Client: The target is a flagellar biosynthesis protein from Subtercola, possibly a single domain of it.

Target sequence: MTLSALRSDALAATPNGFELRLGLPWIRSMPLSSVGELALTLDDTPVAVDITVGDRCVAPDHLADEPGWWFIQDRLVLAGHEHPLPGEHDVEVRFTLMVPYLQGGPGAPLALPFRIAGTLTPDAAAGVPTVSRDVA

Starting minibinder: SNILKAIFKFFKDYYKEEFGEDGEVDEKTLRKEFKKFLERLAKNLAVKPKFVFEKEDGDMIVRLYDSKGKLLDELILPN

Co-folded model of the target and the binder:
Amino acid sequence: MTLSALRSDALAATPNGFELRLGLPWIRSMPLSSVGELALTLDDTPVAVDITVGDRCVAPDHLADEPGWWFIQDRLVLAGHEHPLPGEHDVEVRFTLMVPYLQGGPGAPLALPFRIAGTLTPDAAAGVPTVSRDVA
Amino acid sequence: SNILKAIFKFFKDYYKEEFGEDGEVDEKTLRKEFKKFLERLAKNLAVKPKFVFEKEDGDMIVRLYDSKGKLLDELILPN
């Protein structure tokens, strides 16, 4: 079973900016600490984001210190301060996923570089219902 | 140890855990599902690798190429 990493309703406007909900593009749940170099580009412009984990805001470079998990059906919540205009936006998320059972070379495990892109409209209606939850 | 061998071991262990009966899986089905897994992985990776699958005398050959067509790795899964 393959889950969509960016559902059509992934982008939401918020009072403080926006949220983007990202599904895990892997076949197994992974520790949050395995996620590195997380970056978001909105309309070809890099934007600063934090990760919402429960009631906390976590900077991308501090994910390495998180004890929790990104479960395979859950969504990682990226929050930024830009207020998206109505209409379509080009979204690109990049990150590495460290897979400790794969060896990338001396002194380092293999890190898989992901690029997830899509065209999203803020607050688009969900098409198919889902039981996905936010990573906490 | 090559990259494809490590990825195959990871996938085989995952597949046995999810779909195996007493740790046993059908090798033909495992290899078919491995091909599907690699095709989906390629869609989500930044470097857009290309996996090519060949069958030679019952052996399954998996070749990994970069975006410029350079052969990076090869895995032979014998019959």

Consultant: All structures and binding outcomes here are computed predictions, not measurements.

Client: Binder loop residue L45 packs against target L112, P113 and F114. Is L45→I harmful or helpful to the complex?

Consultant: Harmful, by prediction. No reliable binding pose emerges. Isoleucine is just as hydrophobic but branches nearer the backbone, so shape probably matters here.

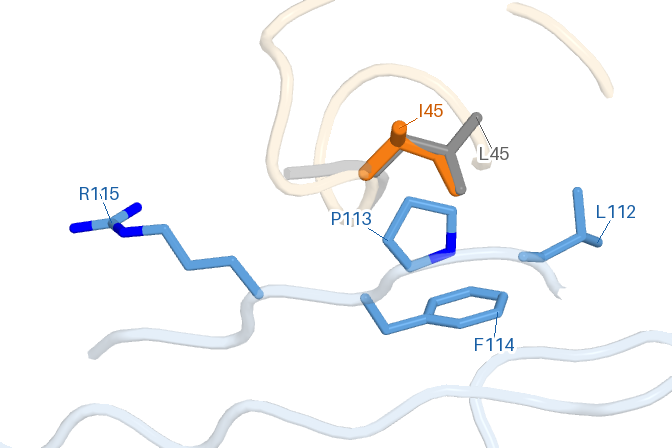
L45→I beside target L112, P113, F114 and R115, with the old side chain gray, the new one orange and target residues blue. Here and below, any dashes link polar atoms that lie close in one sampled model; the text follows the consensus of the predictions, so the two can differ.

Client: F11, in the binder's first helix, touches target I27, while loop residue A46 rests on target P113 and shares a backbone hydrogen bond with it. Say whether F11→M with A46→K raises binding.

Consultant: It doesn't; predicted binding falls, and the complex becomes uncertain. This variant cannot separate the two mutations' effects.

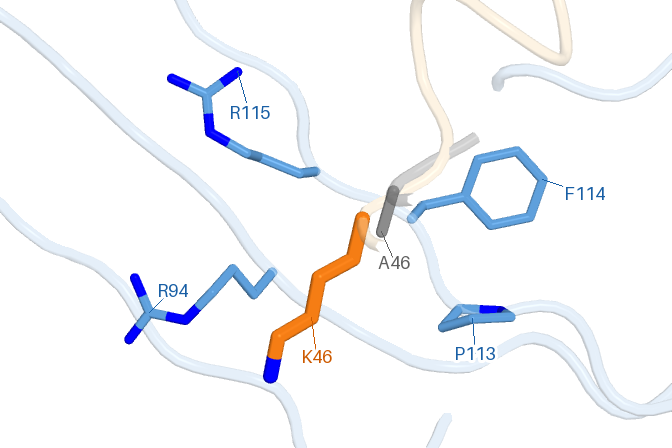
A46→K with target R94, P113, F114 and R115.

Client: R40, in the binder's second helix, grazes target M1 and T2. Does R40→Y help or hurt?

Consultant: Neither, in the prediction. Tyrosine packs against target L3 and P25 and hydrogen-bonds to L3's backbone, yet these contacts bring no clear gain. The starting design remains the reference.

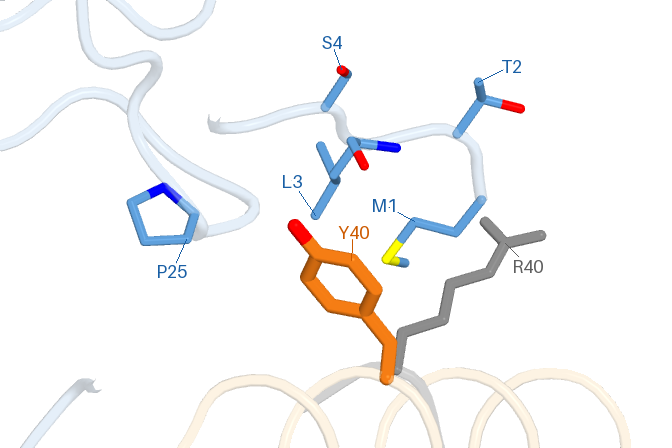
R40→Y with target M1, T2, L3, S4 and P25.

Client: D13, in the binder's first helix, only brushes target R28. What would you expect from D13→W?

Consultant: Expect weaker binding, likely. No dependable pose is found. A bulky ring may suit the arginine's surroundings less than a small acid does, though such a faint original contact explains little.

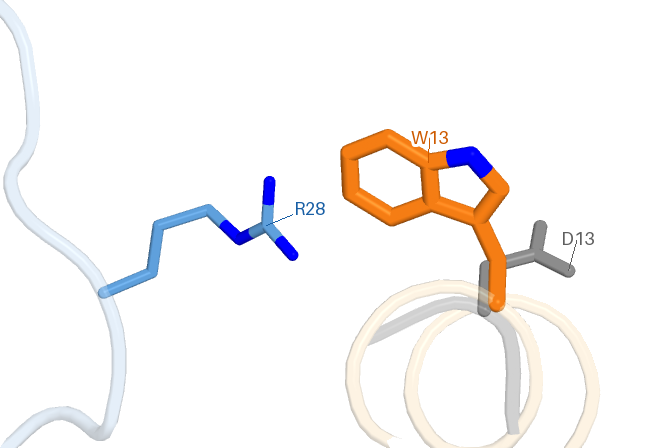
D13→W near target R28, with the variant laid onto the reference's pose.

Client: Back to binder L45, against target L112, P113 and F114. Is L45→A harmful or helpful?

Consultant: Predicted to be harmful, with no convincing placement on the target. Alanine shortens the side chain and isoleucine reshapes it, so this patch seems to want both leucine's reach and its shape.

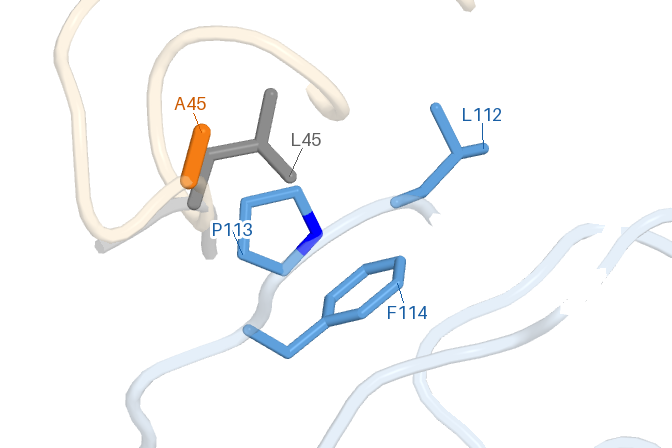
L45→A with target L112, P113 and F114.

Client: L41, in the binder's second helix, lies against target W26 and F114. Say whether L41→P raises binding.

Consultant: It doesn't; it lowers predicted binding and leaves the pose in doubt. Proline probably gives up leucine's fit against the rings, and may also distort the helix.

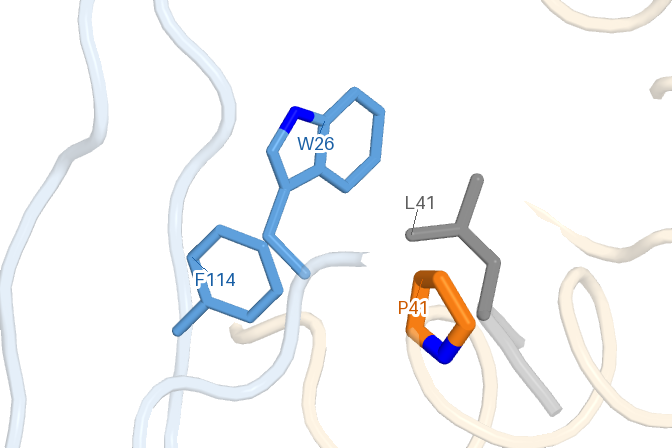
L41→P with target W26 and F114.

Client: Y14, in the binder's first helix, contacts target I27. Does Y14→F help or hurt?

Consultant: Neither, as modelled. Phenylalanine keeps target I27 and also touches R28, suggesting that the tyrosine hydroxyl contributes little.

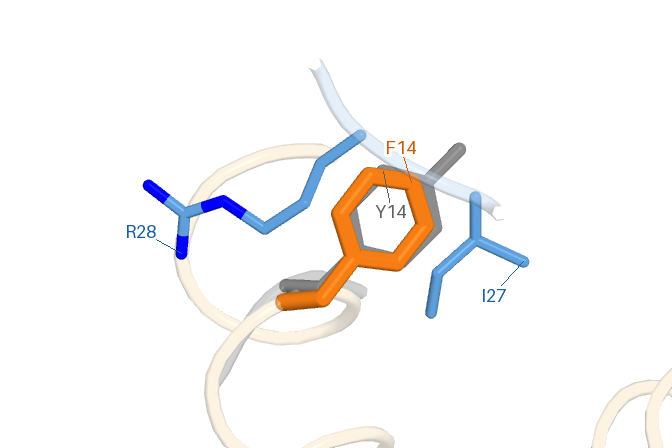
Y14→F with target I27 and R28.

Client: In the binder, first-helix E17 forms a salt bridge with target R28, and second-helix F37 covers target W26 and I27. What would you expect from E17→D with F37→Q?

Consultant: Expect weaker binding, likely, with no trustworthy pose. The shorter acid might miss the arginine, or glutamine might cover the hydrophobic patch poorly. Neither mutation can be singled out.

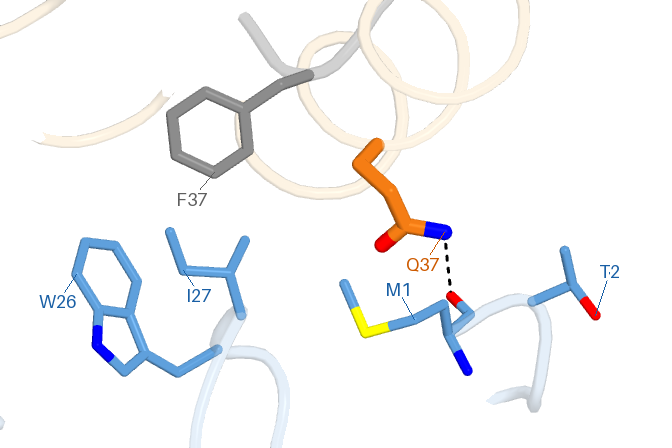
F37→Q with target M1, T2, W26 and I27.

Client: Is L41→Q harmful or helpful, given that binder leucine's packing on target W26 and F114?

Consultant: Harmful, the prediction says, and the pose is again unresolved. Glutamine suits helices, so losing the hydrophobic fit looks like a cause shared with proline.

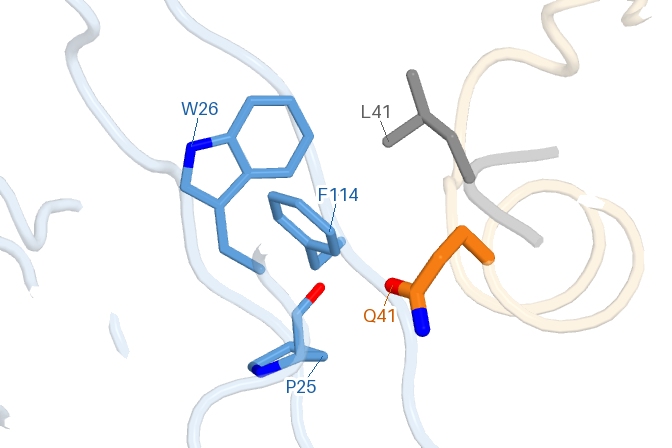
L41→Q with target P25, W26 and F114.

Client: N44, in the binder's second helix, touches target F114 and I116 and makes a backbone hydrogen bond with R115. Say whether N44→D raises binding.

Consultant: It doesn't; predicted binding is flat. Those contacts all persist, plausibly because aspartate is similar in shape and the bond involves only backbone atoms.

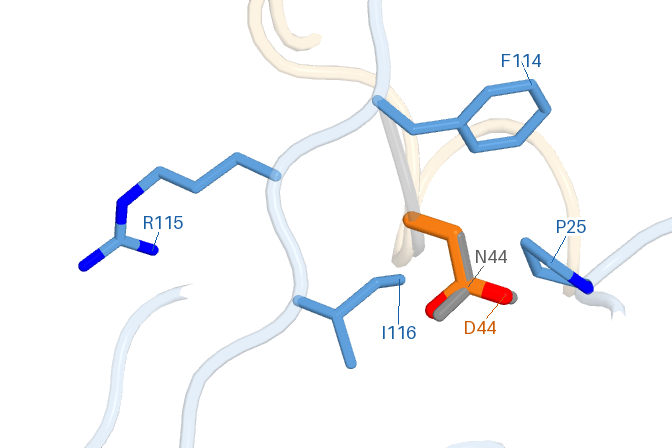
N44→D with target P25, F114, R115 and I116.

Client: Binder A46 has its packing and backbone bond with target P113. Does A46→R alone help or hurt?

Consultant: It is predicted to hurt, and no firm pose appears. A long, positive side chain may crowd the backbone pairing or repel nearby target R115. That could also apply to the earlier lysine.

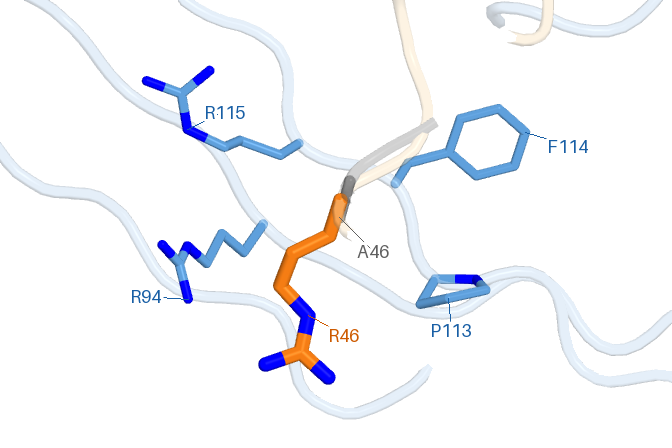
A46→R with target R94, P113, F114 and R115.

Client: What would you expect from Y14→E, replacing the binder ring that sits on target I27?

Consultant: Expect stronger binding, probably. This variant becomes the reference. Glutamate lies against target R28 instead, while binder E17 loses its salt bridge to R28 and binder L45 loses contact with target P113. Charge complementarity may help, since neutral phenylalanine also reaches R28 without a gain, but the contacts alone don't settle it.

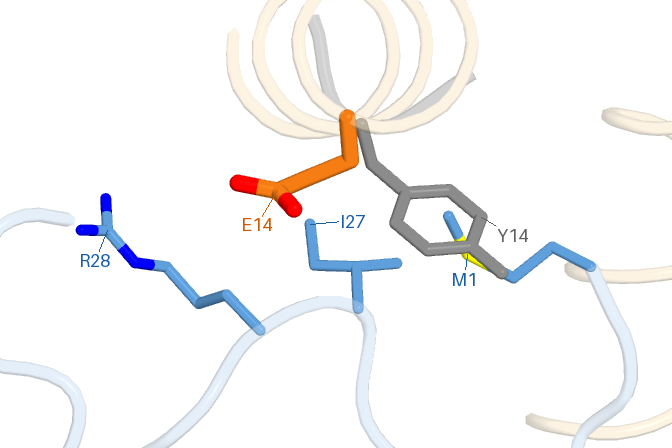
Y14→E with target M1, I27 and R28, the earlier binder laid onto the variant's pose.

Client: With E14 in place, is L41→F harmful or helpful where the binder meets target W26 and F114?

Consultant: Harmful, as computed, with no credible pose. Phenylalanine is hydrophobic but presumably too bulky. All the substitutions here point to a space that closely fits leucine.

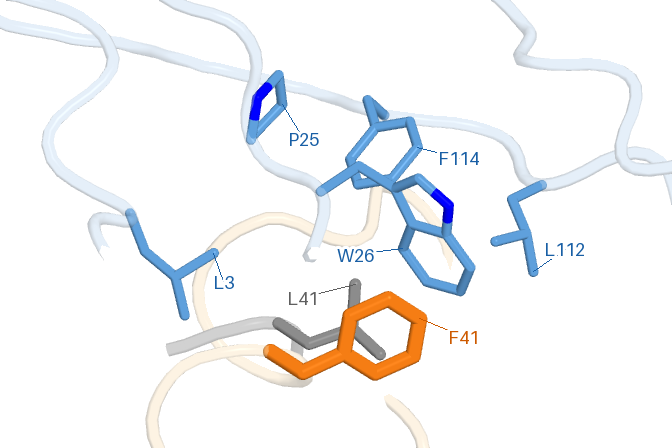
L41→F with target L3, P25, W26, L112 and F114.

Client: F10, in the binder's first helix, now touches target I27, R28 and Y101. Say whether F10→L raises binding.

Consultant: It does, by a large predicted margin, giving a new reference with L10 and E14. Leucine keeps those contacts and adds target W26. Binder E14 now reaches target I27 and binder L45 regains target P113, although binder N44 loses a contact with target P25. The smaller side chain may let the helix seat better.

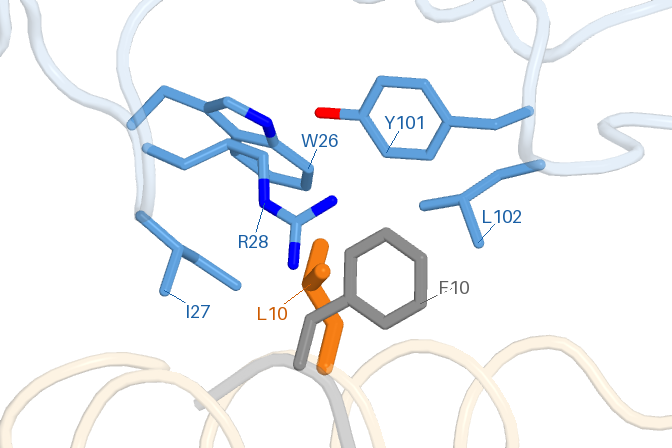
F10→L with target W26, I27, R28, Y101 and L102.

Client: Binder A6, in the first helix, skims target L102, and R63, in the binder's second strand, has no lasting target contact. Does A6→Q with R63→T help or hurt?

Consultant: The pair helps predicted binding, and both mutations join the reference. Q6 packs against target L102 and hydrogen-bonds to the backbone of Q103, and binder I3 picks up target L110. T63 still makes no steady contact. Glutamine's longer, polar reach is a plausible reason, but neither mutation is assessed alone.

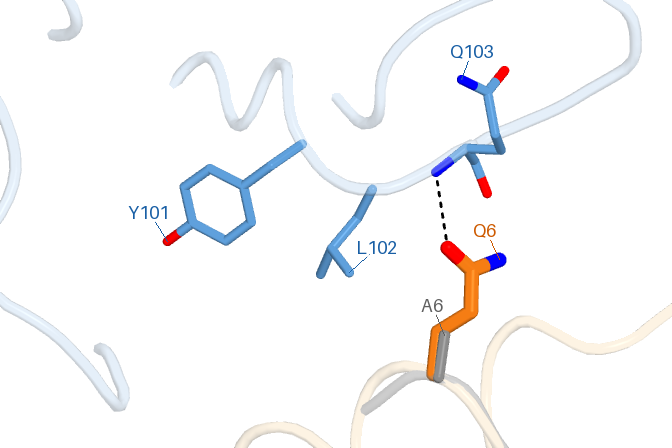
A6→Q with target Y101, L102 and Q103.

Client: Binder D13 makes no consistent target contact in this reference. What would you expect from D13→E?

Consultant: Expect roughly unchanged binding, so the reference stays. The longer acid forms a salt bridge with target R28, while binder Y15 loses contact with target M1. With binder E14 already beside that arginine, another acid may add little.

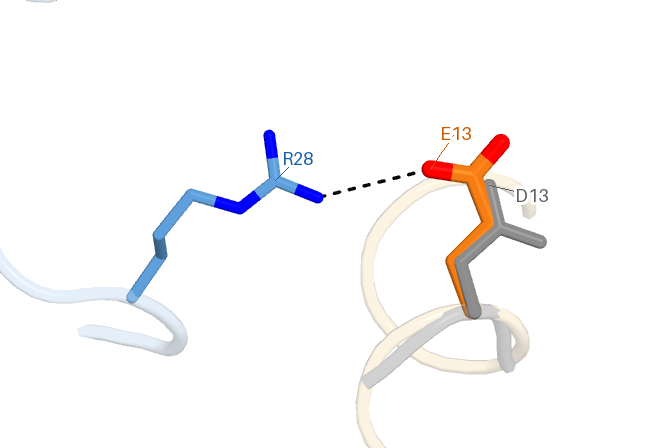
D13→E with target R28.

Client: Which design comes out best?

Consultant: The one carrying A6→Q, F10→L, Y14→E and R63→T. It is predicted to bind far better than the start, with a confidently modelled interface.

Final sequence: SNILKQIFKLFKDEYKEEFGEDGEVDEKTLRKEFKKFLERLAKNLAVKPKFVFEKEDGDMIVTLYDSKGKLLDELILPN

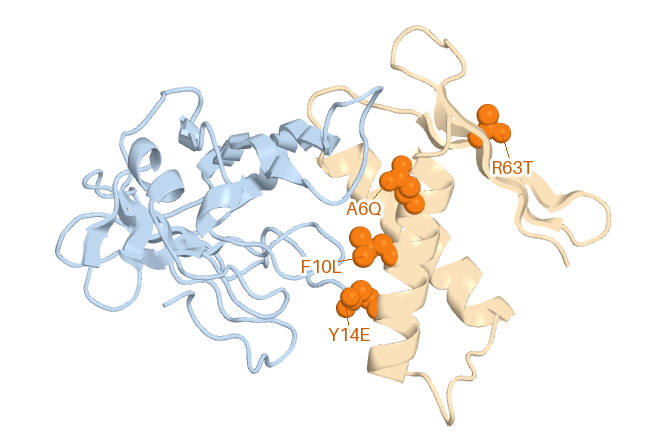
The whole final complex, with the target pale blue, the binder pale orange and side chains that differ from the start as orange spheres.

Client: What does this target want from a binder?

Consultant: The predictions favor well-fitted hydrophobic side chains: binder L10 against target W26, I27, R28 and Y101, binder L41 against target W26 and F114, and binder L45 along target L112 to F114. Binder F11 and F37 also cover target I27, though neither is changed alone.

They favor glutamate at binder position 14, which forms a salt bridge with target R28 in the final model, and possibly glutamine at 6 to reach target Q103's backbone. Binder N44 and A46 pair their backbones with target R115 and P113. Position 44 accepts aspartate, while 46 seems best kept small.

Avoid proline, glutamine or phenylalanine at binder position 41, isoleucine or alanine at 45, long positive side chains at 46 and tryptophan at 13. Extra contacts, like those of binder Y40 or E13, do not by themselves improve predicted binding.